Residue-by-residue substitutions in a nanobody against a protein adenylyltransferase

The target was a protein adenylyltransferase, an enzyme of the kind that attaches AMP to other proteins; the sequence used may be only one domain of it.

Target sequence: MIYTIEEIKRIAIPIVSEYGIARLGIFGSYARGEANEGSDLDFIMDTDGLIGMIQYCAIIRRLEEEFGCHVDIITTGCSDREFLSRIQNEEVLIYER

The binder was a nanobody of 124 residues, numbered here sequentially along the chain rather than by an antibody scheme.

Starting nanobody: QVQLVESGGGLVQAGDSLTLSCAASGRTSIIKAMGWFRQHPGKEREFVASISLVIDRTYYADSVKGRFTISRDDVKNMVYLQMNSLKPEDTAVYYCAAGLRSRPGTREDYFNYWGQGTQVTVSS

Backbone model:
Amino acid sequence: MIYTIEEIKRIAIPIVSEYGIARLGIFGSYARGEANEGSDLDFIMDTDGLIGMIQYCAIIRRLEEEFGCHVDIITTGCSDREFLSRIQNEEVLIYER
Amino acid sequence: QVQLVESGGGLVQAGDSLTLSCAASGRTSIIKAMGWFRQHPGKEREFVASISLVIDRTYYADSVKGRFTISRDDVKNMVYLQMNSLKPEDTAVYYCAAGLRSRPGTREDYFNYWGQGTQVTVSS
């Protein structure tokens, strides 16, 4: 199944909002309009440092269960600045509180 | 926690139309998908139609495409199956099902709650 950006918003926003996430974007093949049936969903997430590893893993698990595909989440606290810059250049913002 | 009650079944003639209804009660806020399955005499239950209540995407079995339509009424917590151009091979017990995942499933294991079923009989 290939989702539209609007469908991704409808599924993802209620879930991440439960954890007080400040900002959520997508990157990768979905952001580039190149997604296919086997594509991962790649999210970049701003937590304001408010979630731990248990909550981080729970968000991934819940998103994978709802979408039925592999989900990656990169946080804006990642120390690899070149990687974050590349992600942010293609990011499609889906949620900001 | 969730109860589903089907209604609208009955005896009709080939070519007729019929609308099935499914009323959901209890903790309906957890329901994210609804579906219809049917069971012919002596056969396993088969998928008919489903809808995601989150993204409004629908699926239909090939045997019913173009004849059946699934729809919803969120205010009433109702899901409908409009069945047009009914054939004798549509004769079955029709079951309403509810799932907790946003994507529409076509398999029984995607659905967590089931109604008791309603008989549809289509005579030639």

Every structure and every outcome below was computed, and none has been tested at the bench. In the starting model, the nanobody sat against the target's N-terminal residues, one face of the helix carrying Glu7, Arg10 and Ile11, and the stretch from Glu65 to Gly68. From CDR1, Lys32 formed a salt bridge with the target's Glu66. From CDR2, Val54 lay against Arg10 and Ile11, Ile55 against Tyr3, Glu7 and Ile11, and Arg57 paired with Glu7 while touching Met1 and hydrogen-bonding to the backbone of Ile2. From CDR3, Ser102 contacted Ile11 and hydrogen-bonded to Glu66 through both its side chain and its backbone, Arg103 rested on Gly68, and Pro104 on Met1. Each candidate below was built on the incumbent, the best design up to that point.

1. The Ile55Val variant was predicted to bind the target worse, so the starting design stayed the incumbent. Ile55, in CDR2, had filled a nonpolar patch between the target's Tyr3, Glu7 and Ile11. The model could not place the variant reliably, so its contacts are unknown. Valine is also nonpolar but smaller, and may have filled that patch less well.

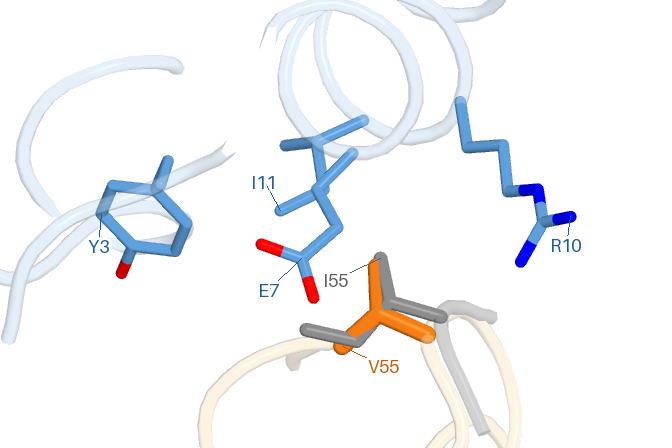
Close-up of Ile55Val, with the old side chain in gray, the new one in orange and the target's Tyr3, Glu7, Arg10 and Ile11 in blue. Each close-up shows one of several predicted models, with close polar atoms joined by dashes; only those that persist from model to model count as bonds in the text.

2. A candidate carrying Ser102Lys, Arg103Gly and Pro104Asn was predicted to bind the target less readily, and it was dropped. These CDR3 residues had met the target at Ile11 and Glu66, at Gly68 and at Met1 respectively. No dependable placement emerged for the variant. One likely cost was at 103, where glycine has no side chain to reach the target, but the three effects cannot be separated.

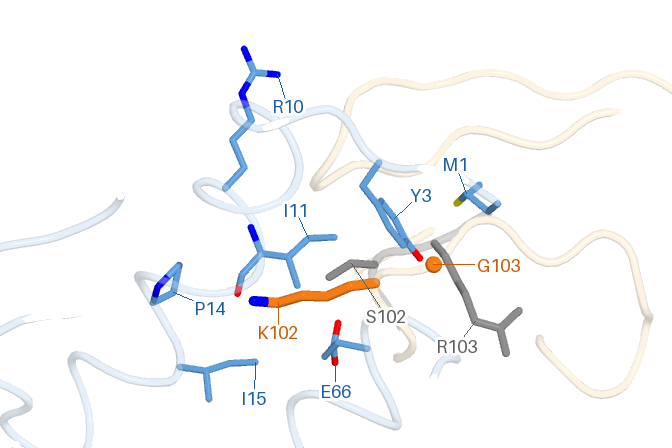
Close-up of Ser102Lys and Arg103Gly laid onto the earlier design's pose, near the target's Met1, Ile11 and Glu66.

3. With Val54Asp and Arg101Asn, the binder was expected to hold the target less firmly; the incumbent was unchanged. Val54 had covered the target's Arg10 and Ile11, while Arg101, in CDR3, only grazed Glu65 and Glu66. The variant's pose was too uncertain to read. A charged aspartate probably suited the nonpolar Ile11 poorly, although the change at 101 may have contributed.

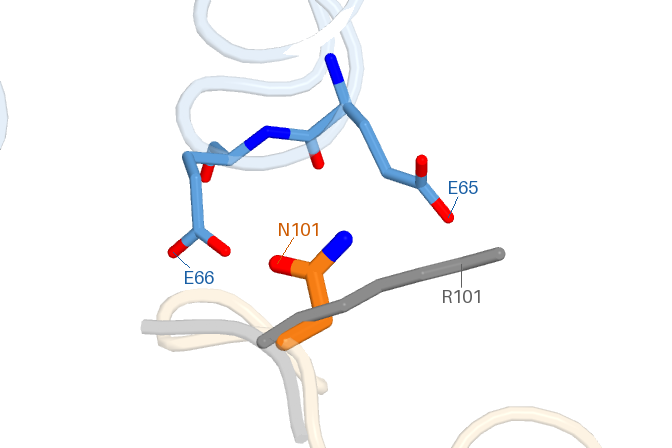
Close-up of Arg101Asn laid onto the earlier design's pose, near the target's Glu65 and Glu66.

4. The Ile55Val, Arg57Val and Leu100His variant was predicted to bind the target worse, and the incumbent stood. Ile55 and Arg57 were both established CDR2 contacts; Leu100, in CDR3, made only slight contact with the target's Glu66. Again the model gave no trustworthy arrangement. Valine at 57 cannot replace the positive charge that had faced the target's Glu7, a plausible part of the loss.

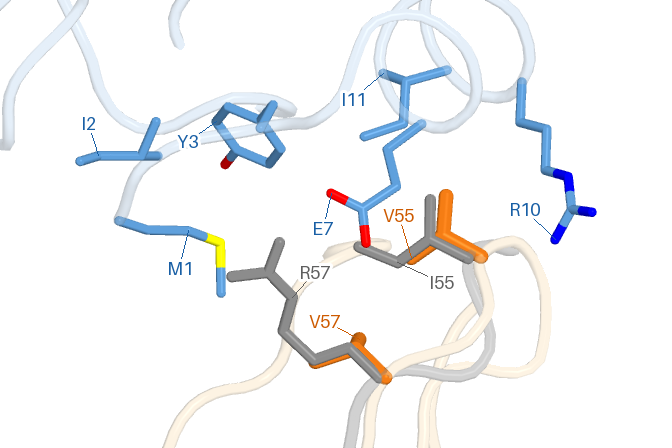
Close-up of Ile55Val and Arg57Val laid onto the earlier design's pose, near the target's Met1, Ile2, Tyr3, Glu7, Arg10 and Ile11.

5. A candidate with Lys32Gln, Arg101Tyr and Ser102Gly was predicted to bind the target less readily and was not kept. Lys32 had paired with the target's Glu66, which Ser102 also engaged, while Arg101 sat at the edge of Glu65 and Glu66. The new contacts could not be assigned with confidence. Glutamine is uncharged, so losing the salt bridge may have hurt, but the result does not show which substitution mattered most.

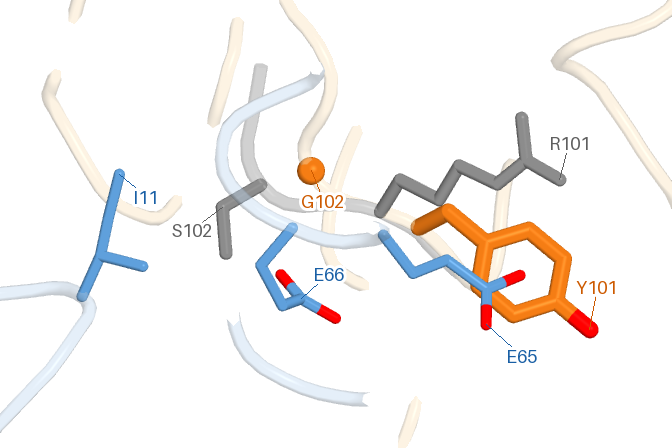
Close-up of Arg101Tyr and Ser102Gly laid onto the earlier design's pose, near the target's Ile11, Glu65 and Glu66.

6. With Tyr59Lys alone, the binder was predicted to hold the target more firmly, and this candidate became the incumbent. Tyr59, in CDR2, had made only marginal contact with the target's Met1, and the lysine made no lasting contact at all. Elsewhere, the binder's Arg103 now also lay against the target's Phe67. How a change at 59 would produce that is not evident from the contacts.

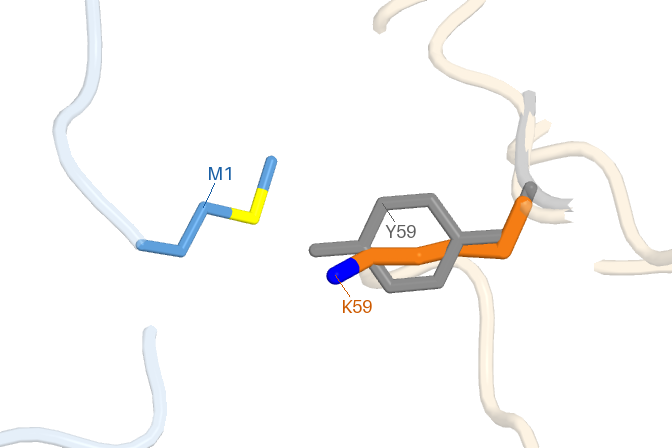
Close-up of Tyr59Lys, near the target's Met1.

7. The Ser102Ala and Tyr110Phe variant was predicted to bind the target better, and it replaced the incumbent. Alanine lost the serine side chain's hydrogen bond to the target's Glu66 but kept the backbone one, along with the contact on Ile11. Nonpolar alanine may simply suit Ile11 well. Residue 110 did not touch the target before or after, and its share of the gain is unknown.

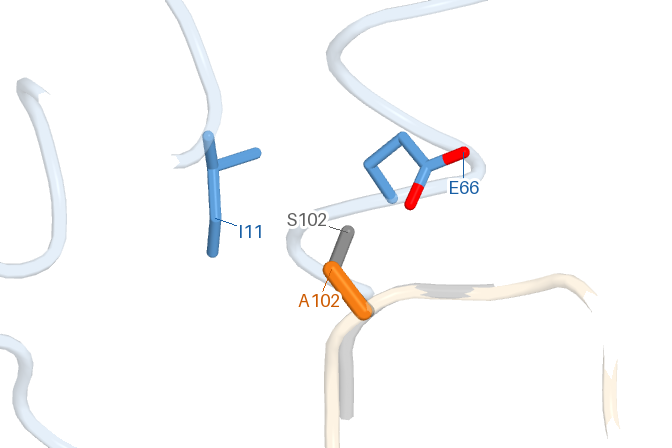
Close-up of Ser102Ala, near the target's Ile11 and Glu66.

8. A candidate with Val54Gly and Arg103Lys was predicted to bind the target far less readily, and the incumbent remained. In that incumbent, Val54 rested on the target's Arg10, and the Arg103 side chain hydrogen-bonded to the backbone of Glu65 and Glu66. The variant had no reliable pose. Glycine offers no side chain to cover Arg10, a probable weakness; lysine kept the charge at 103, but its separate effect is unresolved.

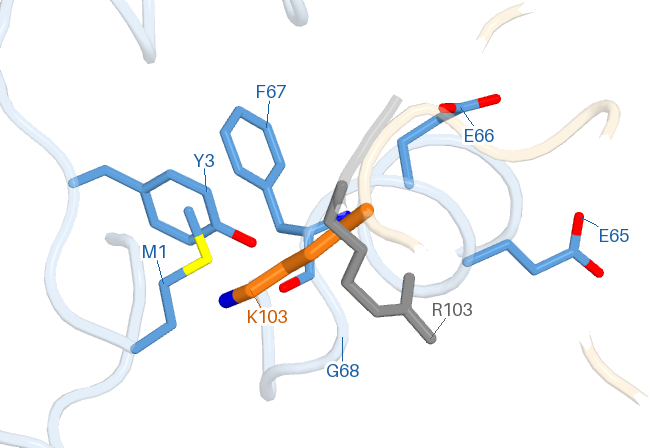
Close-up of Arg103Lys laid onto the earlier design's pose, near the target's Glu65, Glu66, Phe67 and Gly68.

9. With Ala33Ser and Arg101Tyr, the binder was predicted to hold the target more firmly, and the pair was carried forward. Arg101 had only skimmed the target's Glu65 and Glu66, whereas Tyr101 lay squarely against both, perhaps because its broad ring offered more surface. Arg103 also regained its contact with Gly68. Residue 33, in CDR1, made no steady contact in either version, so its contribution is unclear.

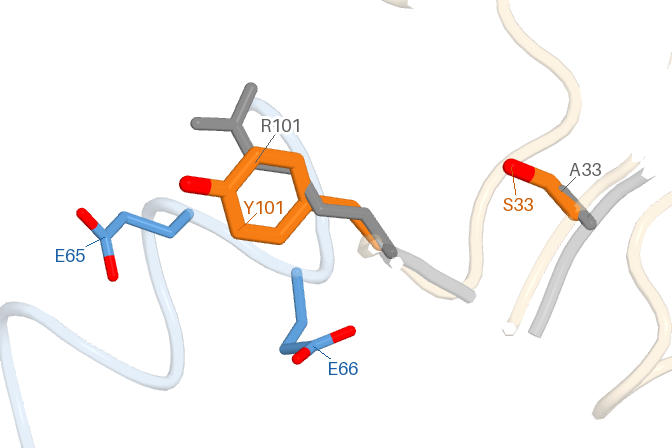
Close-up of Arg101Tyr and Ala33Ser, near the target's Glu65 and Glu66.

10. The Tyr101Arg and Thr106Pro variant was predicted to bind the target much worse, so the incumbent kept its place. Arginine at 101 returned to a glancing contact with the target's Glu65 and Glu66, despite its opposite charge. Ile55 also lost a contact with Arg10. The lost aromatic surface may have mattered, but Thr106, which did not touch the target, had changed too.

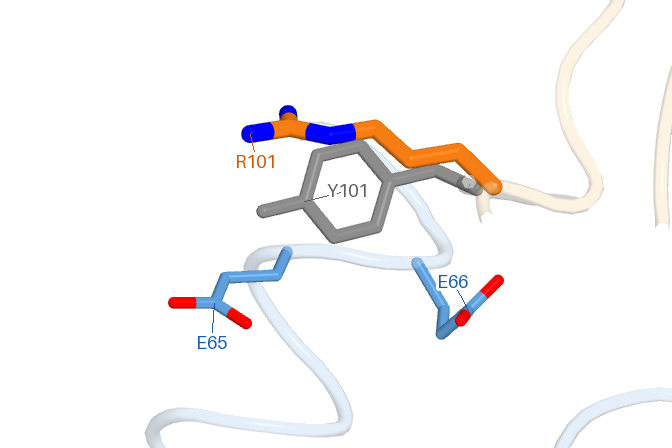
Close-up of Tyr101Arg, near the target's Glu65 and Glu66.

11. A candidate with Asp56Gln, Leu100Asn and Arg103Val was predicted to bind the target far less readily and was discarded. Asp56 and Leu100 had been peripheral, beside the target's Arg10 and Glu66. Arg103 had done more, resting on Gly68 and hydrogen-bonding to the backbone of Glu65 and Glu66. The variant could not be positioned confidently. Valine's side chain cannot form hydrogen bonds, which probably accounts for some of the loss.

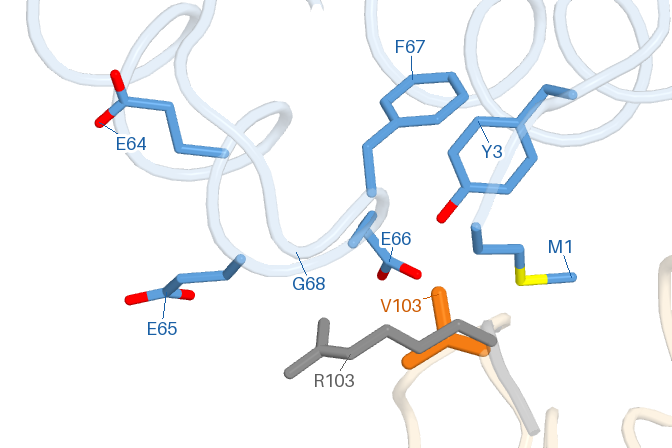
Close-up of Arg103Val, near the target's Glu65, Glu66, Phe67 and Gly68.

12. With Thr106Pro alone, the binder was predicted to hold the target less firmly, and the incumbent stood. Neither side chain touched the target. Nearby, Arg103 exchanged its side-chain hydrogen bond to the backbone of Glu66 for one between the two backbones. Proline restricts the backbone, so it may have disturbed the loop. The predicted loss was smaller than when Tyr101Arg came along, which suggests that the arginine did harm of its own.

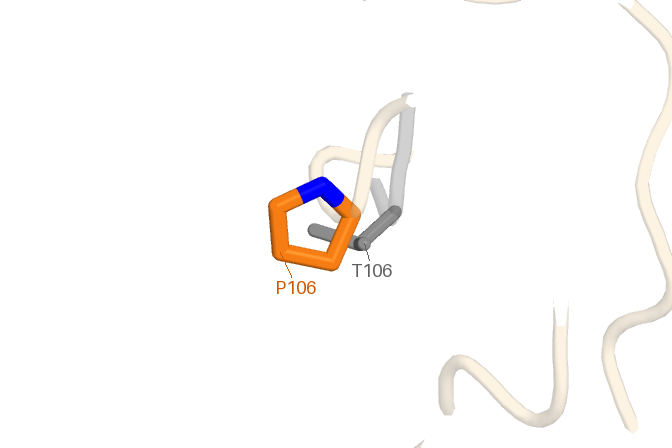
Close-up of Thr106Pro, with no target residue close enough to be drawn.

13. The Asp56Phe, Leu100Thr and Tyr101Trp variant was predicted to bind the target much worse and was set aside. Phe56 gained a contact with the target's Arg10, and Trp101 still covered Glu65 and Glu66. However, Val54 lost Ile11 and Ile55 lost Arg10. The bulkier Phe56 may have displaced its neighbors, but the combination does not show which substitution was responsible.

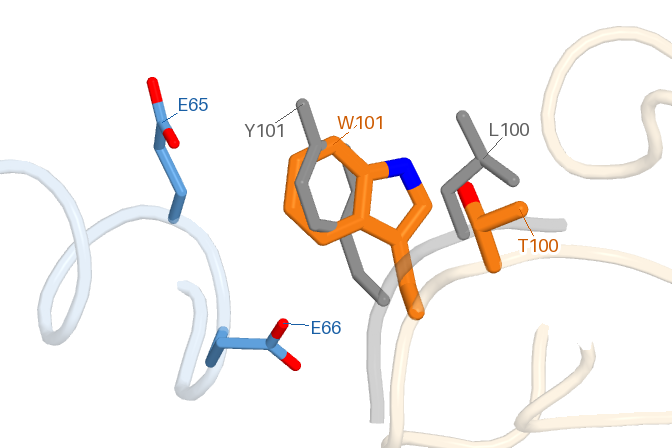
Close-up of Tyr101Trp and Leu100Thr, near the target's Glu65 and Glu66.

14. A candidate with Pro104Leu, Gly105Ser and Arg107Asp was predicted to bind the target more readily, and it became the incumbent. Leu104 touched the target's Met1 more lightly than proline had, and residues 105 and 107 made no steady contact. Arg103 regained Phe67 and made the same hydrogen-bond exchange at Glu66 seen with Thr106Pro, so that exchange alone does not predict an outcome. Ile55 lost Arg10. The contacts do not clearly explain the gain.

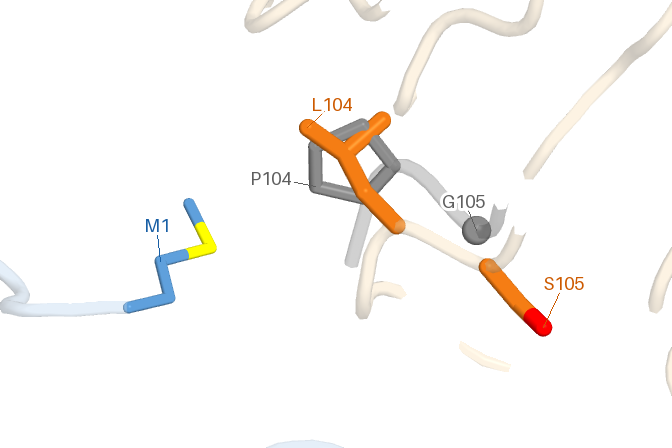
Close-up of Pro104Leu and Gly105Ser, near the target's Met1.

15. With Val54Ile and Arg57Ser, the binder was predicted to hold the target far less firmly, and the incumbent was retained. Val54 had covered the target's Arg10 and Ile11, and Arg57 had engaged Met1, Ile2 and Glu7. No firm placement was available for the variant. Serine lacks the charge that paired with Glu7, a likely loss, though the larger isoleucine may also have fitted poorly.

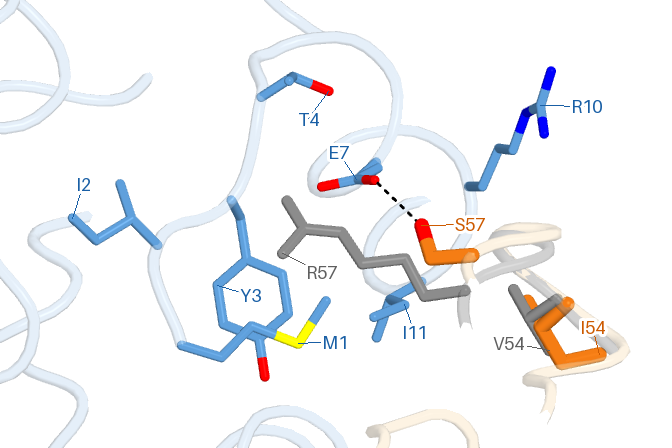
Close-up of Arg57Ser and Val54Ile, near the target's Met1, Ile2, Tyr3, Thr4, Glu7, Arg10 and Ile11.

16. The Val54Arg variant was predicted to bind the target much worse, and the incumbent did not change. This single substitution put a positive charge where a small nonpolar side chain had met the target's Arg10 and Ile11. The resulting pose was unreliable. Repulsion between like charges at Arg10 is a reasonable inference.

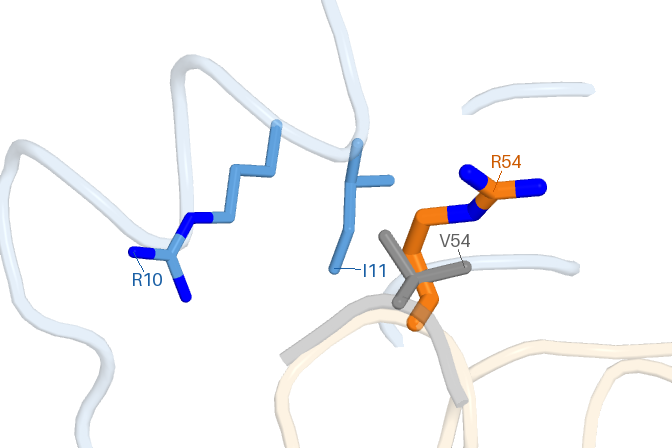
Close-up of Val54Arg, near the target's Arg10 and Ile11.

17. A candidate with Tyr101Ser and Ala102Ser was predicted to bind the target far less readily and went no further. Ser101 hydrogen-bonded to the backbone of the target's Glu65 but no longer covered Glu65 and Glu66. Ser102 added hydrogen bonds to Glu66 but lost Ile11, and Arg103 lost Phe67 and its hydrogen bond to Glu65. The extra polar contacts apparently did not make up for the lost surface.

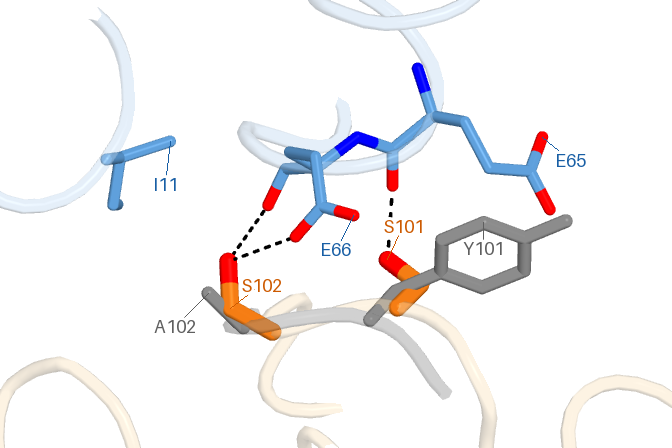
Close-up of Ala102Ser and Tyr101Ser, near the target's Ile11, Glu65 and Glu66.

18. With Arg103Gln and Leu104Thr, the binder was predicted to hold the target less firmly, and the incumbent survived. Gln103 kept the hydrogen bonds to Glu65 and Glu66 and the contact with Phe67, but lost Gly68. Thr104 still only brushed Met1, while Ile55 regained Arg10. Glutamine's lack of charge beside two glutamates may have counted against it, though the change at 104 clouds the reading.

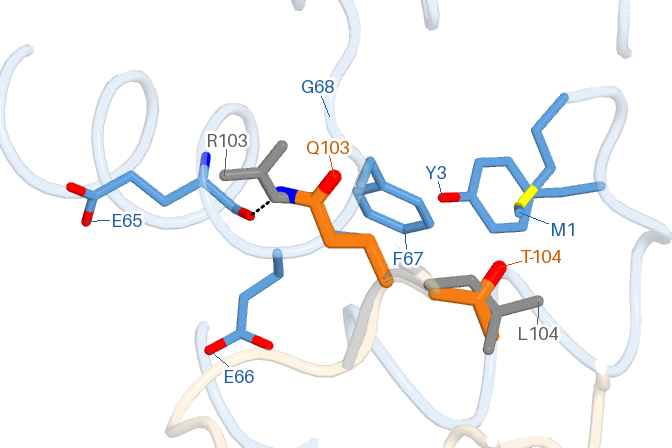
Close-up of Arg103Gln and Leu104Thr, near the target's Met1, Glu65, Glu66, Phe67 and Gly68.

The best design overall was therefore the candidate that introduced Pro104Leu, Gly105Ser and Arg107Asp on top of Tyr59Lys, Ser102Ala, Tyr110Phe, Ala33Ser and Arg101Tyr. It was predicted to bind far better than the starting design, with moderate confidence in its modelled interface.

Final nanobody: QVQLVESGGGLVQAGDSLTLSCAASGRTSIIKSMGWFRQHPGKEREFVASISLVIDRTKYADSVKGRFTISRDDVKNMVYLQMNSLKPEDTAVYYCAAGLYARLSTDEDFFNYWGQGTQVTVSS

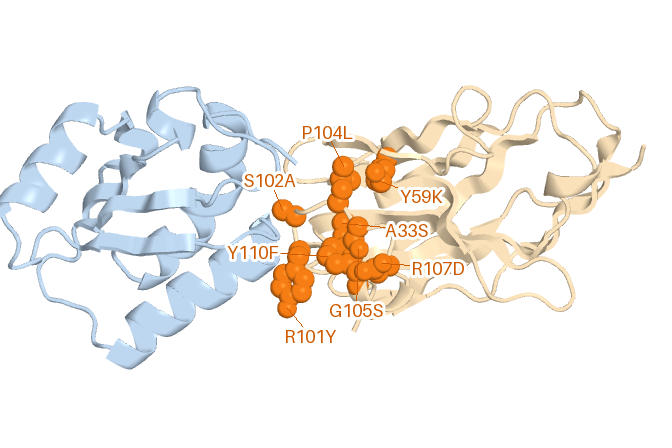
The whole final complex, with the target in pale blue, the binder in pale orange and the side chains that differ from the start as orange spheres.

What this target wants from a binder, as far as the predictions go, is a nonpolar center flanked by positive charge. In CDR2, they favored valine at 54, against Arg10 and Ile11: arginine was much worse on its own, and aspartate, glycine and isoleucine all appeared in losing combinations. At 55, they favored isoleucine over the smaller valine. Arginine at 57, facing Glu7, and lysine at 32, facing Glu66, look worth keeping, although their replacements were tested only alongside other changes.

In CDR3, the predictions favored a broad aromatic side chain at 101, lying over Glu65 and Glu66. Tyrosine served best; arginine and serine lost that coverage, while tryptophan kept it within a losing combination. At 102, small, nonpolar alanine suited Ile11 while its backbone held Glu66. Arginine at 103 appears central: glycine, lysine, valine and glutamine all came in losing candidates, though never alone. Leucine at 104 came with a gain, but its own effect is unproven.

The predictions advise against putting positive charge beside Arg10, trading nonpolar coverage for extra hydrogen bonds, or placing proline at 106. They also show that residues far from the target can matter: lysine at 59 was favored without making any steady contact of its own.